# Shaping a minibinder for a YrhB domain

A phenylalanine on one helix of the target offers a binder a broad aromatic ring to rest against. The target is a YrhB domain-containing protein from Vibrio campbellii, and the binder is an 89-residue minibinder. All structures and binding effects described here are computed, and none has been measured.

Target sequence: MTAITYDEAHQIALGYLVQQNCEFELVLVDDKTMTLEFGWAFFYTTKIYQETQNFRYMLGGNAPIIIDNVNGAITVTGTAEPLEYYIEEYRTSRNKI

Starting binder: MSEEEKIEKKVNEIMRIVEEKLEKKGYVLPGFPPDAILEFIDKLVKGEDFDVEKTLEELPEGSDDKKRFELVLKIHKENKEEFEKIIKQ

Predicted structure:
Amino acid sequence: MTAITYDEAHQIALGYLVQQNCEFELVLVDDKTMTLEFGWAFFYTTKIYQETQNFRYMLGGNAPIIIDNVNGAITVTGTAEPLEYYIEEYRTSRNKI
Amino acid sequence: MSEEEKIEKKVNEIMRIVEEKLEKKGYVLPGFPPDAILEFIDKLVKGEDFDVEKTLEELPEGSDDKKRFELVLKIHKENKEEFEKIIKQ
Repeated sequence: MTAITYDEAHQIALGYLVQQNCEFELVLVDDKTMTLEFGWAFFYTTKIYQETQNFRYMLGGNAPIIIDNVNGAITVTGTAEPLEYYIEEYRTSRNKI
Repeated sequence: MSEEEKIEKKVNEIMRIVEEKLEKKGYVLPGFPPDAILEFIDKLVKGEDFDVEKTLEELPEGSDDKKRFELVLKIHKENKEEFEKIIKQ
């Protein structure tokens, strides 16, 4: 049962970015957003990197976040493995609930 | 174009190659604050020595930063000709 819309999930993701207290302004990379059967994976970077394409401003370790389409829960993935690893880990754990 | 601007352009071109290779494998590229990756590429473009062994020892074992630096080193070794083409421009 899906209780959270994409627009609601997007707002939750924006709230997450505000909470990070990053030195640089953070933005979602909307064209990379993955739609999954259990929610969405949102990507983010710094606005200055997006505008300048200068890699000195790109975030390291800016793990995508999963937002669950039932309860809006935020799960932070990782950057040390391919993203699919973290997505499958979440999928497996979610199906056991 | 200043010498510093030419160097920064080459660093960005090489980093874009690294980004493309990592993205095809599903990774997110590491970046700021200036880390071992950007310092490594910067010195590579400048033709300066970079102590890879010391840098690896200083990065925390098991850390994301160390793992990502190792991935970049592998990409460099696998694509040396492409990197050298950009450096020699």

Each trial mutates the parent sequence, meaning the best binder so far. Mutations are always in the binder, and target residues are identified as such.

## The first helix and the loop after it

Are Asn12Gln, Tyr27Arg and Asp64Asn a good idea? Asn12 lies against target Asn54 and Phe55, hydrogen bonding to the latter's backbone. Tyr27 covers target Ala80, Glu81 and Pro82, while Asp64 bonds to target Thr79 and touches Ala80.

A bad idea, by prediction: binding drops. No reliable complex emerges, so the cause is unclear, though three separate footholds change at once.

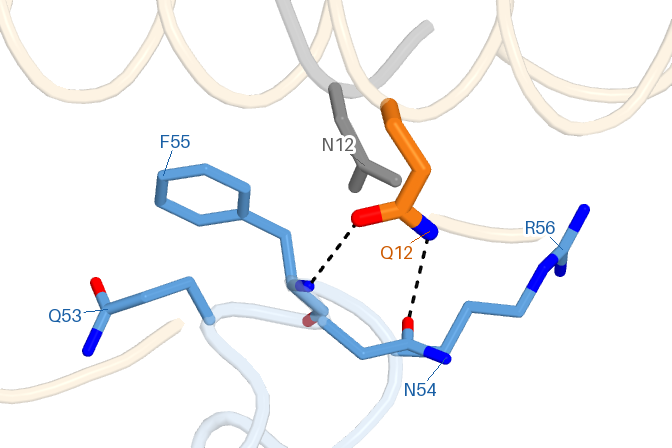
Asn12Gln near target Asn54 and Phe55, with the old side chain gray, the new one orange and target residues blue. Dashes in these pictures mark polar contacts in a single prediction; a bond that most other predictions lack is treated as absent in the text.

Which way does binding move with Arg16Gln, Glu23Asn and Val28Trp? Arg16 touches target Phe55 and bonds to the backbone of Gln53. Glu23 forms a salt bridge with target Lys32, and Val28 meets target Pro64.

Predicted binding hardly moves, and the parent sequence stays. Trp28 reaches target Lys32, Phe43 and Pro64 and bonds to the backbone of Asn62, but Gln16 and Asn23 give up most of the old contacts. Gains and losses may cancel.

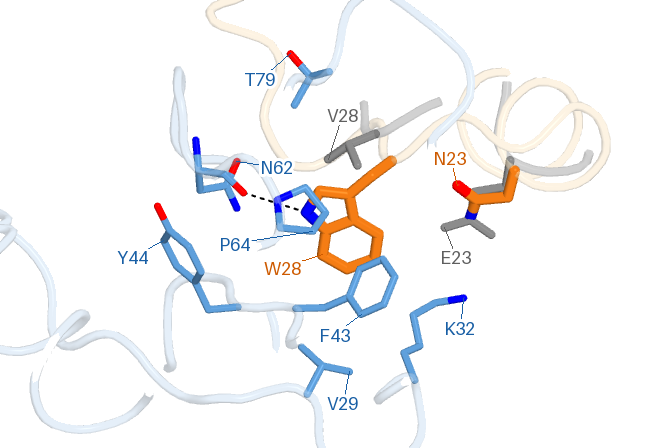
Val28Trp and Glu23Asn near target Lys32, Phe43, Asn62 and Pro64.

What happens with Gly26Leu, Asp64Pro and Arg68Leu? Gly26 makes a backbone hydrogen bond with target Leu83, while Asp64 and Arg68, on the fourth helix, both bond to target Thr79.

Binding likely goes down, and the binder's placement becomes uncertain. Neither new helix side chain can hydrogen bond, and leucine may resist a loop shape that glycine allows.

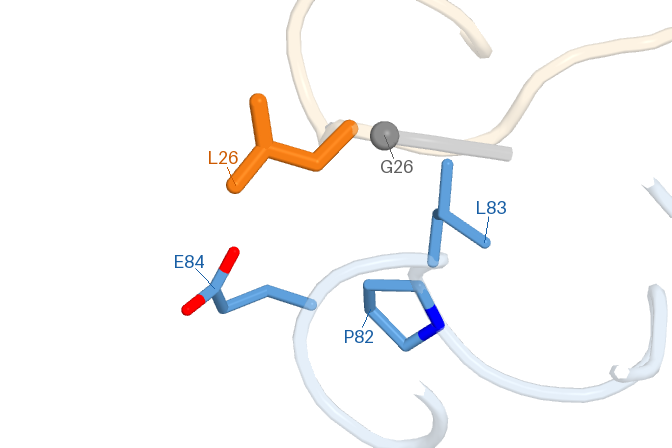
Gly26Leu, laid onto the earlier design's pose, beside target Pro82 and Leu83.

Are Glu19His, Gly31Ile and Asp64Ile favourable? Glu19 rests on target Phe55, Gly31 skims target Met58, Leu59 and Gly60, and Asp64 bonds to target Thr79.

Unfavourable, in the prediction, with no dependable binding arrangement. A branched side chain at position 31 could crowd the target's loop, though any of the three may be responsible.

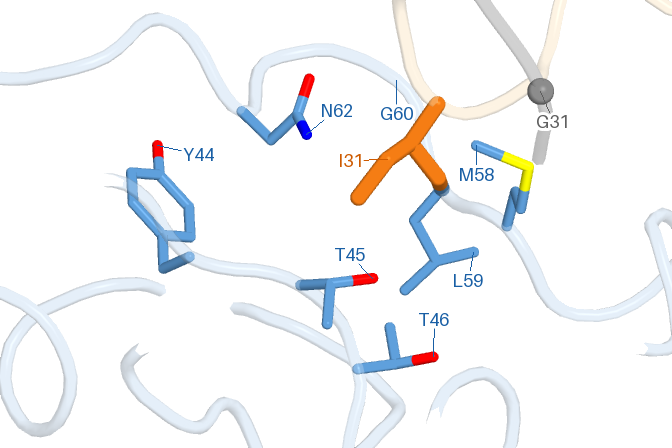
Gly31Ile near target Met58, Leu59 and Gly60.

Is it a good idea to combine Asn12Tyr, Glu19Lys and Arg68Phe? Asn12 and Glu19 both touch target Phe55, and Arg68 bonds to target Thr79.

Probably a bad one: predicted binding falls and the pose is unresolved. The new rings may fit poorly where polar groups previously made hydrogen bonds.

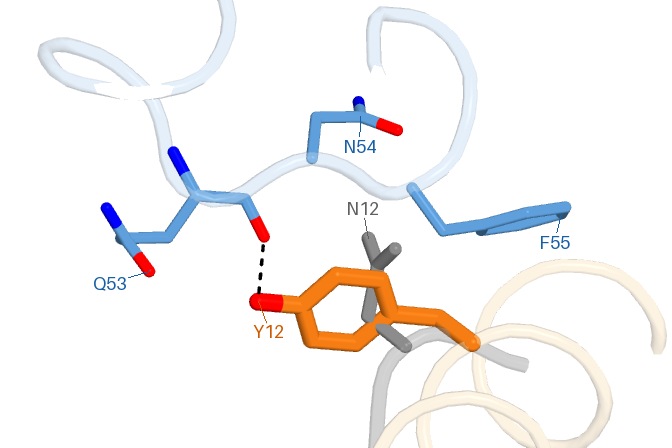
Asn12Tyr beside target Gln53, Asn54 and Phe55.

In which direction do Glu19Lys, Val28Ile and Arg68Leu take binding? The original residues contact target Phe55, Pro64 and Thr79, respectively.

Downward, as modelled, again without a trustworthy pose. Like the previous trial, this one reverses the charge at position 19 and removes the hydrogen bond donor at 68, so either could matter.

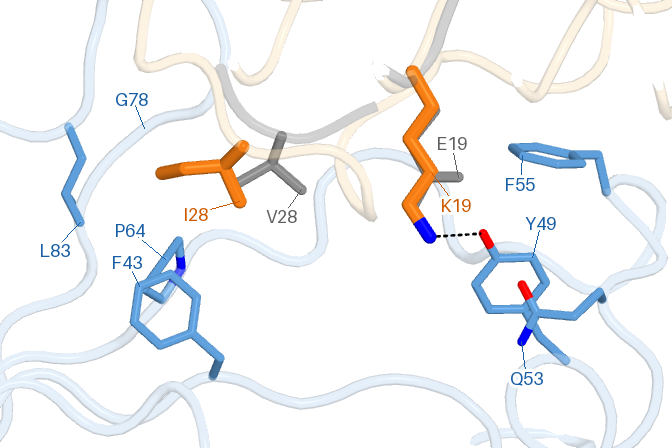
Val28Ile and Glu19Lys with target Phe43, Tyr49, Phe55 and Pro64.

## Around target Pro64 and Thr79

What becomes of binding with Val28Pro and Arg68Lys? Val28 sits against target Pro64, and Arg68 bonds to target Thr79.

It likely goes up, and this variant becomes the parent sequence. Pro28 nestles among target Pro64, Thr79, Pro82 and Leu83. Lys68 keeps the hydrogen bond and lies along target Thr79 and Ala80, while binder Pro30 now reaches target Val29 and Thr45. Proline may stiffen the loop in a useful shape, but the two mutations share the credit.

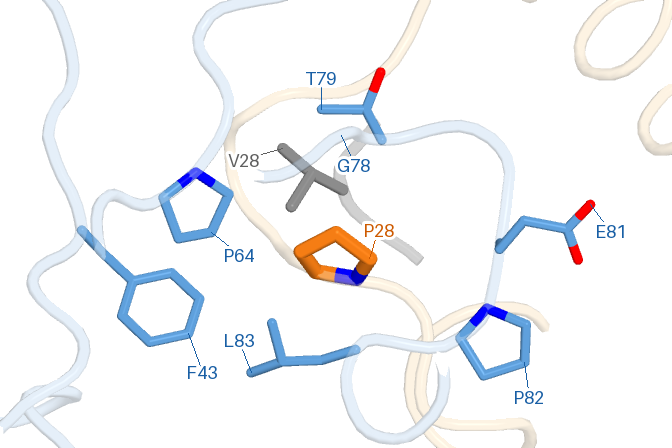
Val28Pro among target Pro64, Thr79, Pro82 and Leu83.

## Along the target's Phe55 helix

Do Glu8Leu, Glu19Gln and Leu38Val favour binding? Glu8 hydrogen bonds to target Asn54 and pairs with Arg56. Glu19 and Leu38 both touch target Phe55.

They are predicted to be unfavourable. Gln19 bonds to target Tyr49 and meets Met58, and Val38 still touches Phe55. Leu8, however, only grazes the target, and binder Arg16 loses its bond to target Gln53. The lost polar contacts plausibly outweigh the gains.

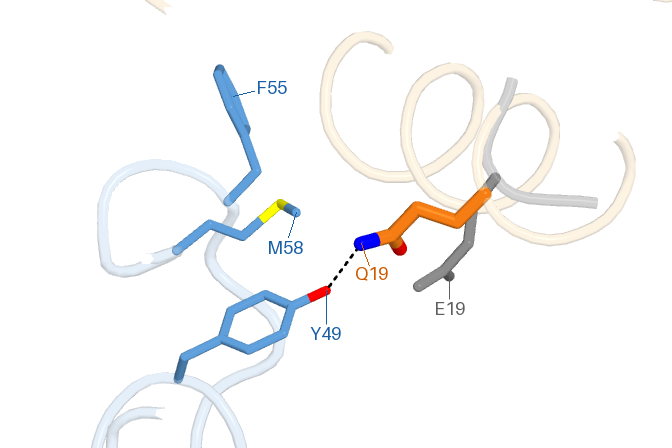
Glu19Gln near target Tyr49, Phe55 and Met58.

Are Glu19Arg, Lys25Asn and Phe32Trp a good idea or a bad one? Glu19 touches target Phe55, Lys25 brushes target Pro82, and Phe32 lightly contacts target Met58, Leu59 and Thr79.

A bad idea, it appears: computed binding drops. Arg19 bonds to target Tyr49, Trp32 rests on target Met58 with a backbone bond to Leu59, and Asn25 stays marginal. Yet binder Arg16 lets go of target Gln53 and Phe55, suggesting that the new contacts displace existing ones.

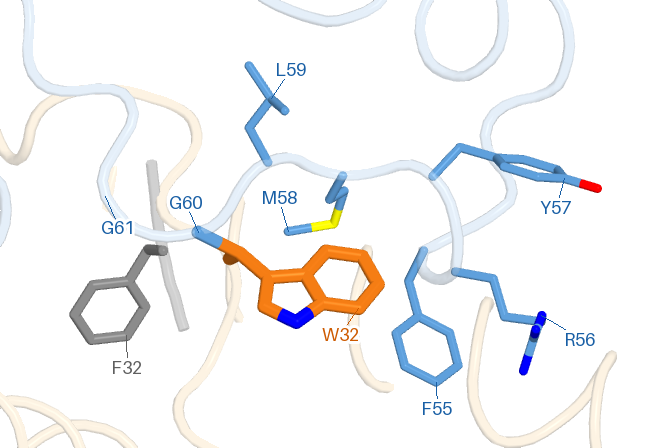
Phe32Trp near target Met58 and Leu59, with the old binder laid onto the new pose.

Which way do Glu8Gln, Lys25Thr and Leu29Glu shift binding? Glu8 engages target Asn54 and Arg56. Lys25 only brushes target Pro82, as Leu29 does target Lys32 and Phe43.

Sharply downward, in the prediction, and no convincing complex forms. Glutamine cannot keep the salt bridge to target Arg56, which is one possible cause.

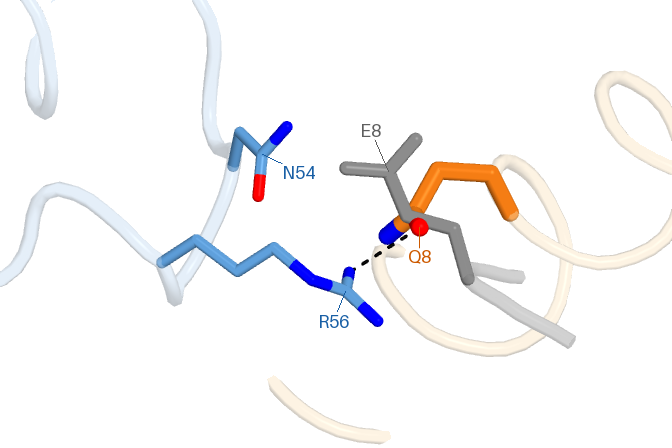
Glu8Gln beside target Asn54 and Arg56.

## The fourth helix and the central loop

What happens with Glu19Val, Asp64Lys and Lys68Leu? Glu19 touches target Phe55, Asp64 touches target Ala80, and Lys68 lies along target Thr79 and Ala80, bonding to the threonine.

Binding likely falls a long way, and the pose is in doubt. The fourth helix undergoes both a charge reversal and the loss of a hydrogen bond donor, which may loosen its hold.

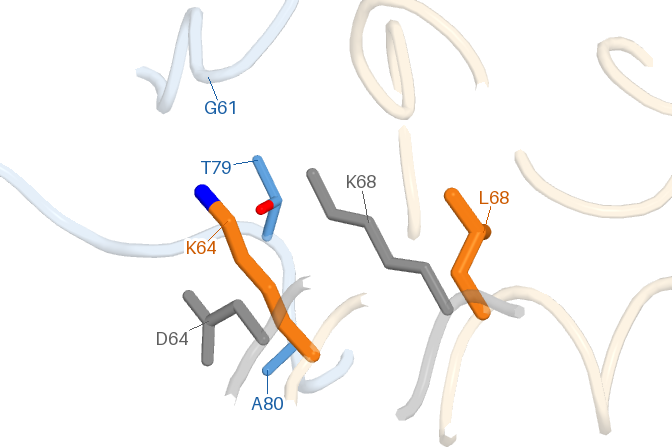
Asp64Lys and Lys68Leu near target Thr79 and Ala80.

Are Pro30Tyr, Pro34Thr and Ala36Ser favourable or unfavourable? Pro30 touches target Val29 and Thr45, while the other two have no lasting target contact.

Strongly favourable, by prediction, and all three enter the parent sequence. Tyr30 keeps those neighbours and adds target Phe43 and Tyr49, although binder Glu23 loses its salt bridge and Leu38 leaves target Phe55. A large ring filling this partly aromatic patch is the likeliest explanation. Thr34 and Ser36 make no stable target contact but could influence the binder's shape.

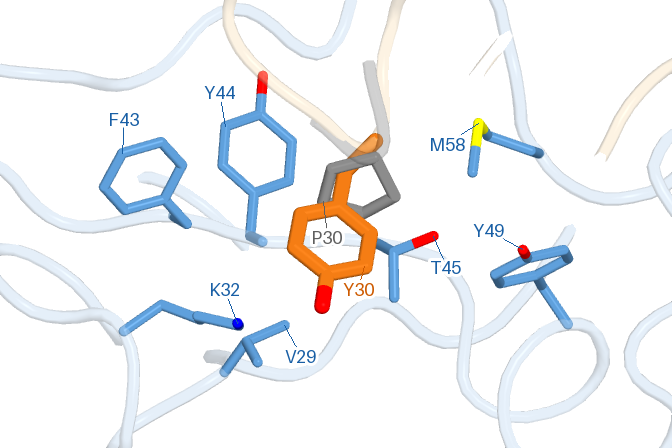
Pro30Tyr among target Val29, Phe43, Thr45 and Tyr49.

## Target Ala80 to Leu83 and the flanking contacts

Would Arg16Leu, Tyr27Leu and Pro33Met be a good idea? Arg16 now bonds to target Tyr49 and Gln53 and touches Phe55. Tyr27 spans target Ala80 to Pro82, and Pro33 meets target Met58.

A bad idea in the model: binding drops steeply. Met33 touches target Phe55 and Met58, but Leu16 keeps only Phe55 and Leu27 only Pro82. Binder Gly26 loses its backbone bond and Pro28 leaves target Pro64 and Thr79, suggesting that the loop slips.

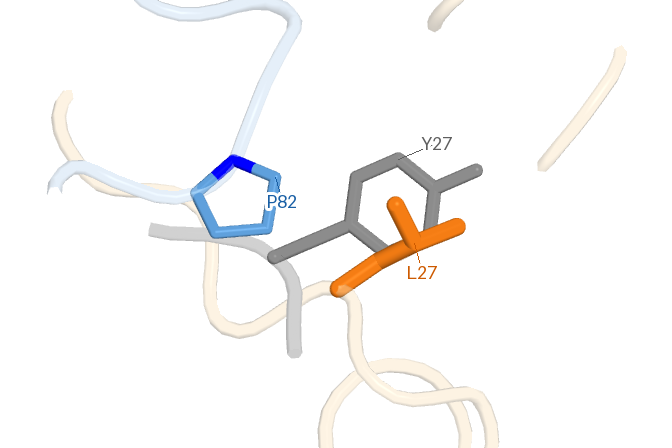
Tyr27Leu beside target Pro82, with the old binder laid onto the new pose.

In which direction does binding go with Glu19Ala and Tyr27Trp? Glu19 leans on target Phe55, and Tyr27 on target Ala80, Glu81 and Pro82.

Downward, as computed. Both replacements keep these partners, and Trp27 adds a bond to the backbone of target Ala80. Binder Asn12 no longer rests against target Phe55, but the contacts do not clearly explain the decline.

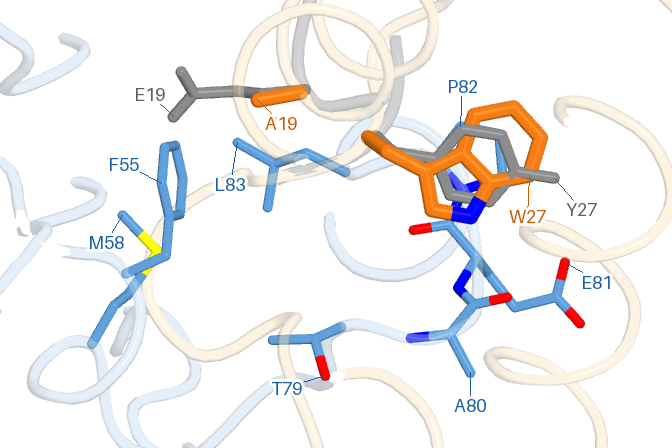
Tyr27Trp and Glu19Ala with target Phe55, Ala80, Glu81 and Pro82.

What do Glu8Asp, Glu23Trp and Lys67Asn do to binding? Glu8 bonds to target Asn54, and Glu23 grazes target Lys32. Lys67 touches target Ala80 and forms a salt bridge with Glu81.

It likely goes far down. Asp8 pairs with target Arg56 in place of the Asn54 bond, Trp23 remains peripheral, and Asn67 loses hold. Binder Pro28 also pulls away from target Pro64, Thr79 and Pro82. The shorter side chains may lack the necessary reach.

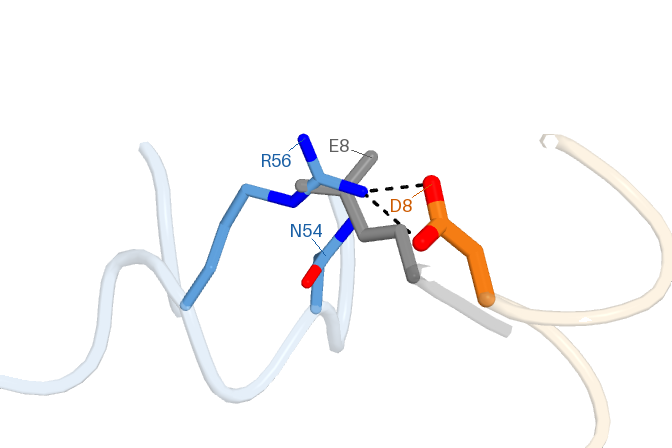
Glu8Asp beside target Asn54 and Arg56.

## Between target Lys32 and Phe55

Are Glu19Val, Glu23Ala and Leu29Glu favourable? Glu19 touches target Phe55, while Glu23 and Leu29 make only faint contact with target Lys32 and Phe43, respectively.

Favourable, the prediction says, and the parent sequence takes all three. Val19 offers target Phe55 a nonpolar surface, Ala23 sits clear of the target, and Glu29 forms a salt bridge with target Lys32. Val19 and Glu29 each appeared earlier in much poorer variants, so their value may depend on the accompanying mutations or on Tyr30 being present.

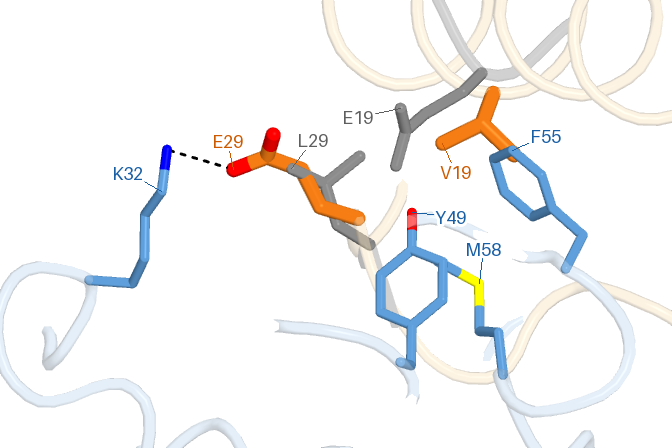
Glu19Val and Leu29Glu with target Lys32, Tyr49, Phe55 and Met58.

How about Val19Gly, Glu29Asp and Lys68Pro: good idea or bad? Val19 touches target Phe55, Glu29 pairs with target Lys32, and Lys68 holds target Thr79 and Ala80.

Bad, as modelled: binding drops sharply. Asp29 keeps the salt bridge, but Gly19 loses contact and Pro68 only skims the target. Binder Arg16 also releases target Tyr49, Gln53 and Phe55. Glycine and proline both tend to destabilize helices, which may compound the losses.

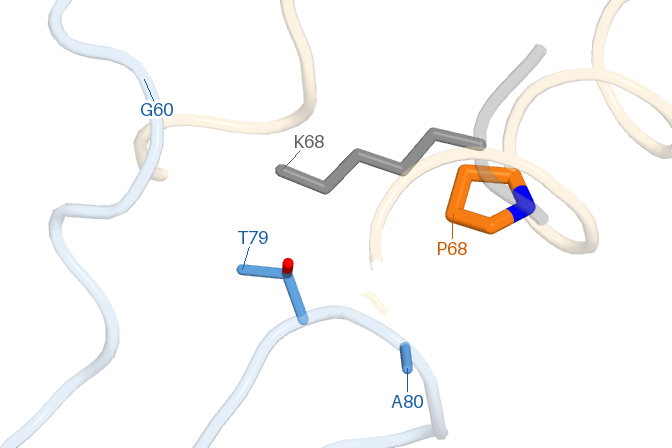
Lys68Pro near target Thr79 and Ala80.

## What this target wants

The best design carries Glu19Val, Glu23Ala, Val28Pro, Leu29Glu, Pro30Tyr, Pro34Thr, Ala36Ser and Arg68Lys. It is predicted to bind far better than the start, with a confidently modelled interface.

Final binder: MSEEEKIEKKVNEIMRIVVEKLAKKGYPEYGFPTDSILEFIDKLVKGEDFDVEKTLEELPEGSDDKKKFELVLKIHKENKEEFEKIIKQ

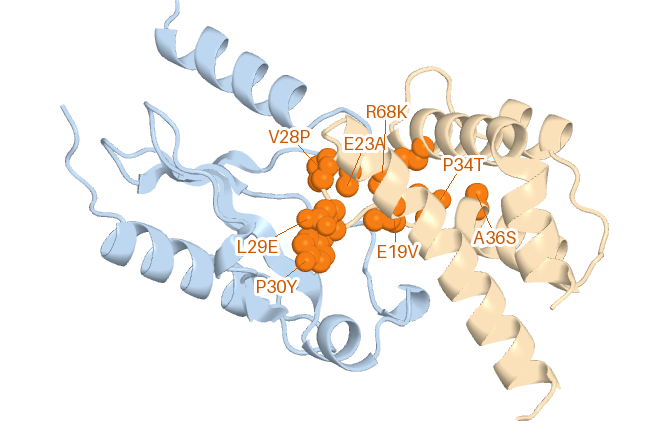
The whole final complex, with the target pale blue, the binder pale orange and side chains that differ from the start as orange spheres.

The predictions favour a first helix that surrounds target Phe55 with Asn12, Met15, Arg16 and a compact, nonpolar Val19. Polar groups secure the edges: Glu8 reaches target Asn54 and Arg56, and Arg16 bonds to target Tyr49 and Gln53.

In the binder's loop, they favour Gly26 against the backbone of target Leu83, Tyr27 over target Ala80 to Pro82, and Pro28 beside target Pro64. An acid at 29 pairs with target Lys32, and an aromatic ring at 30 fills the patch by target Phe43 and Tyr49. On the fourth helix, Asp64, Lys67 and Lys68 hold target Thr79 to Glu81, with the long lysines supplying a salt bridge and a hydrogen bond.

The predictions argue against replacing Glu8, Asn12, Tyr27 or Asp64, adding bulk at Gly26 or Gly31, and putting a positive charge at 19 or a nonpolar residue at 68. Because every trial changes several positions, these cautions rest on combinations of mutations and do not establish the effect of any single one.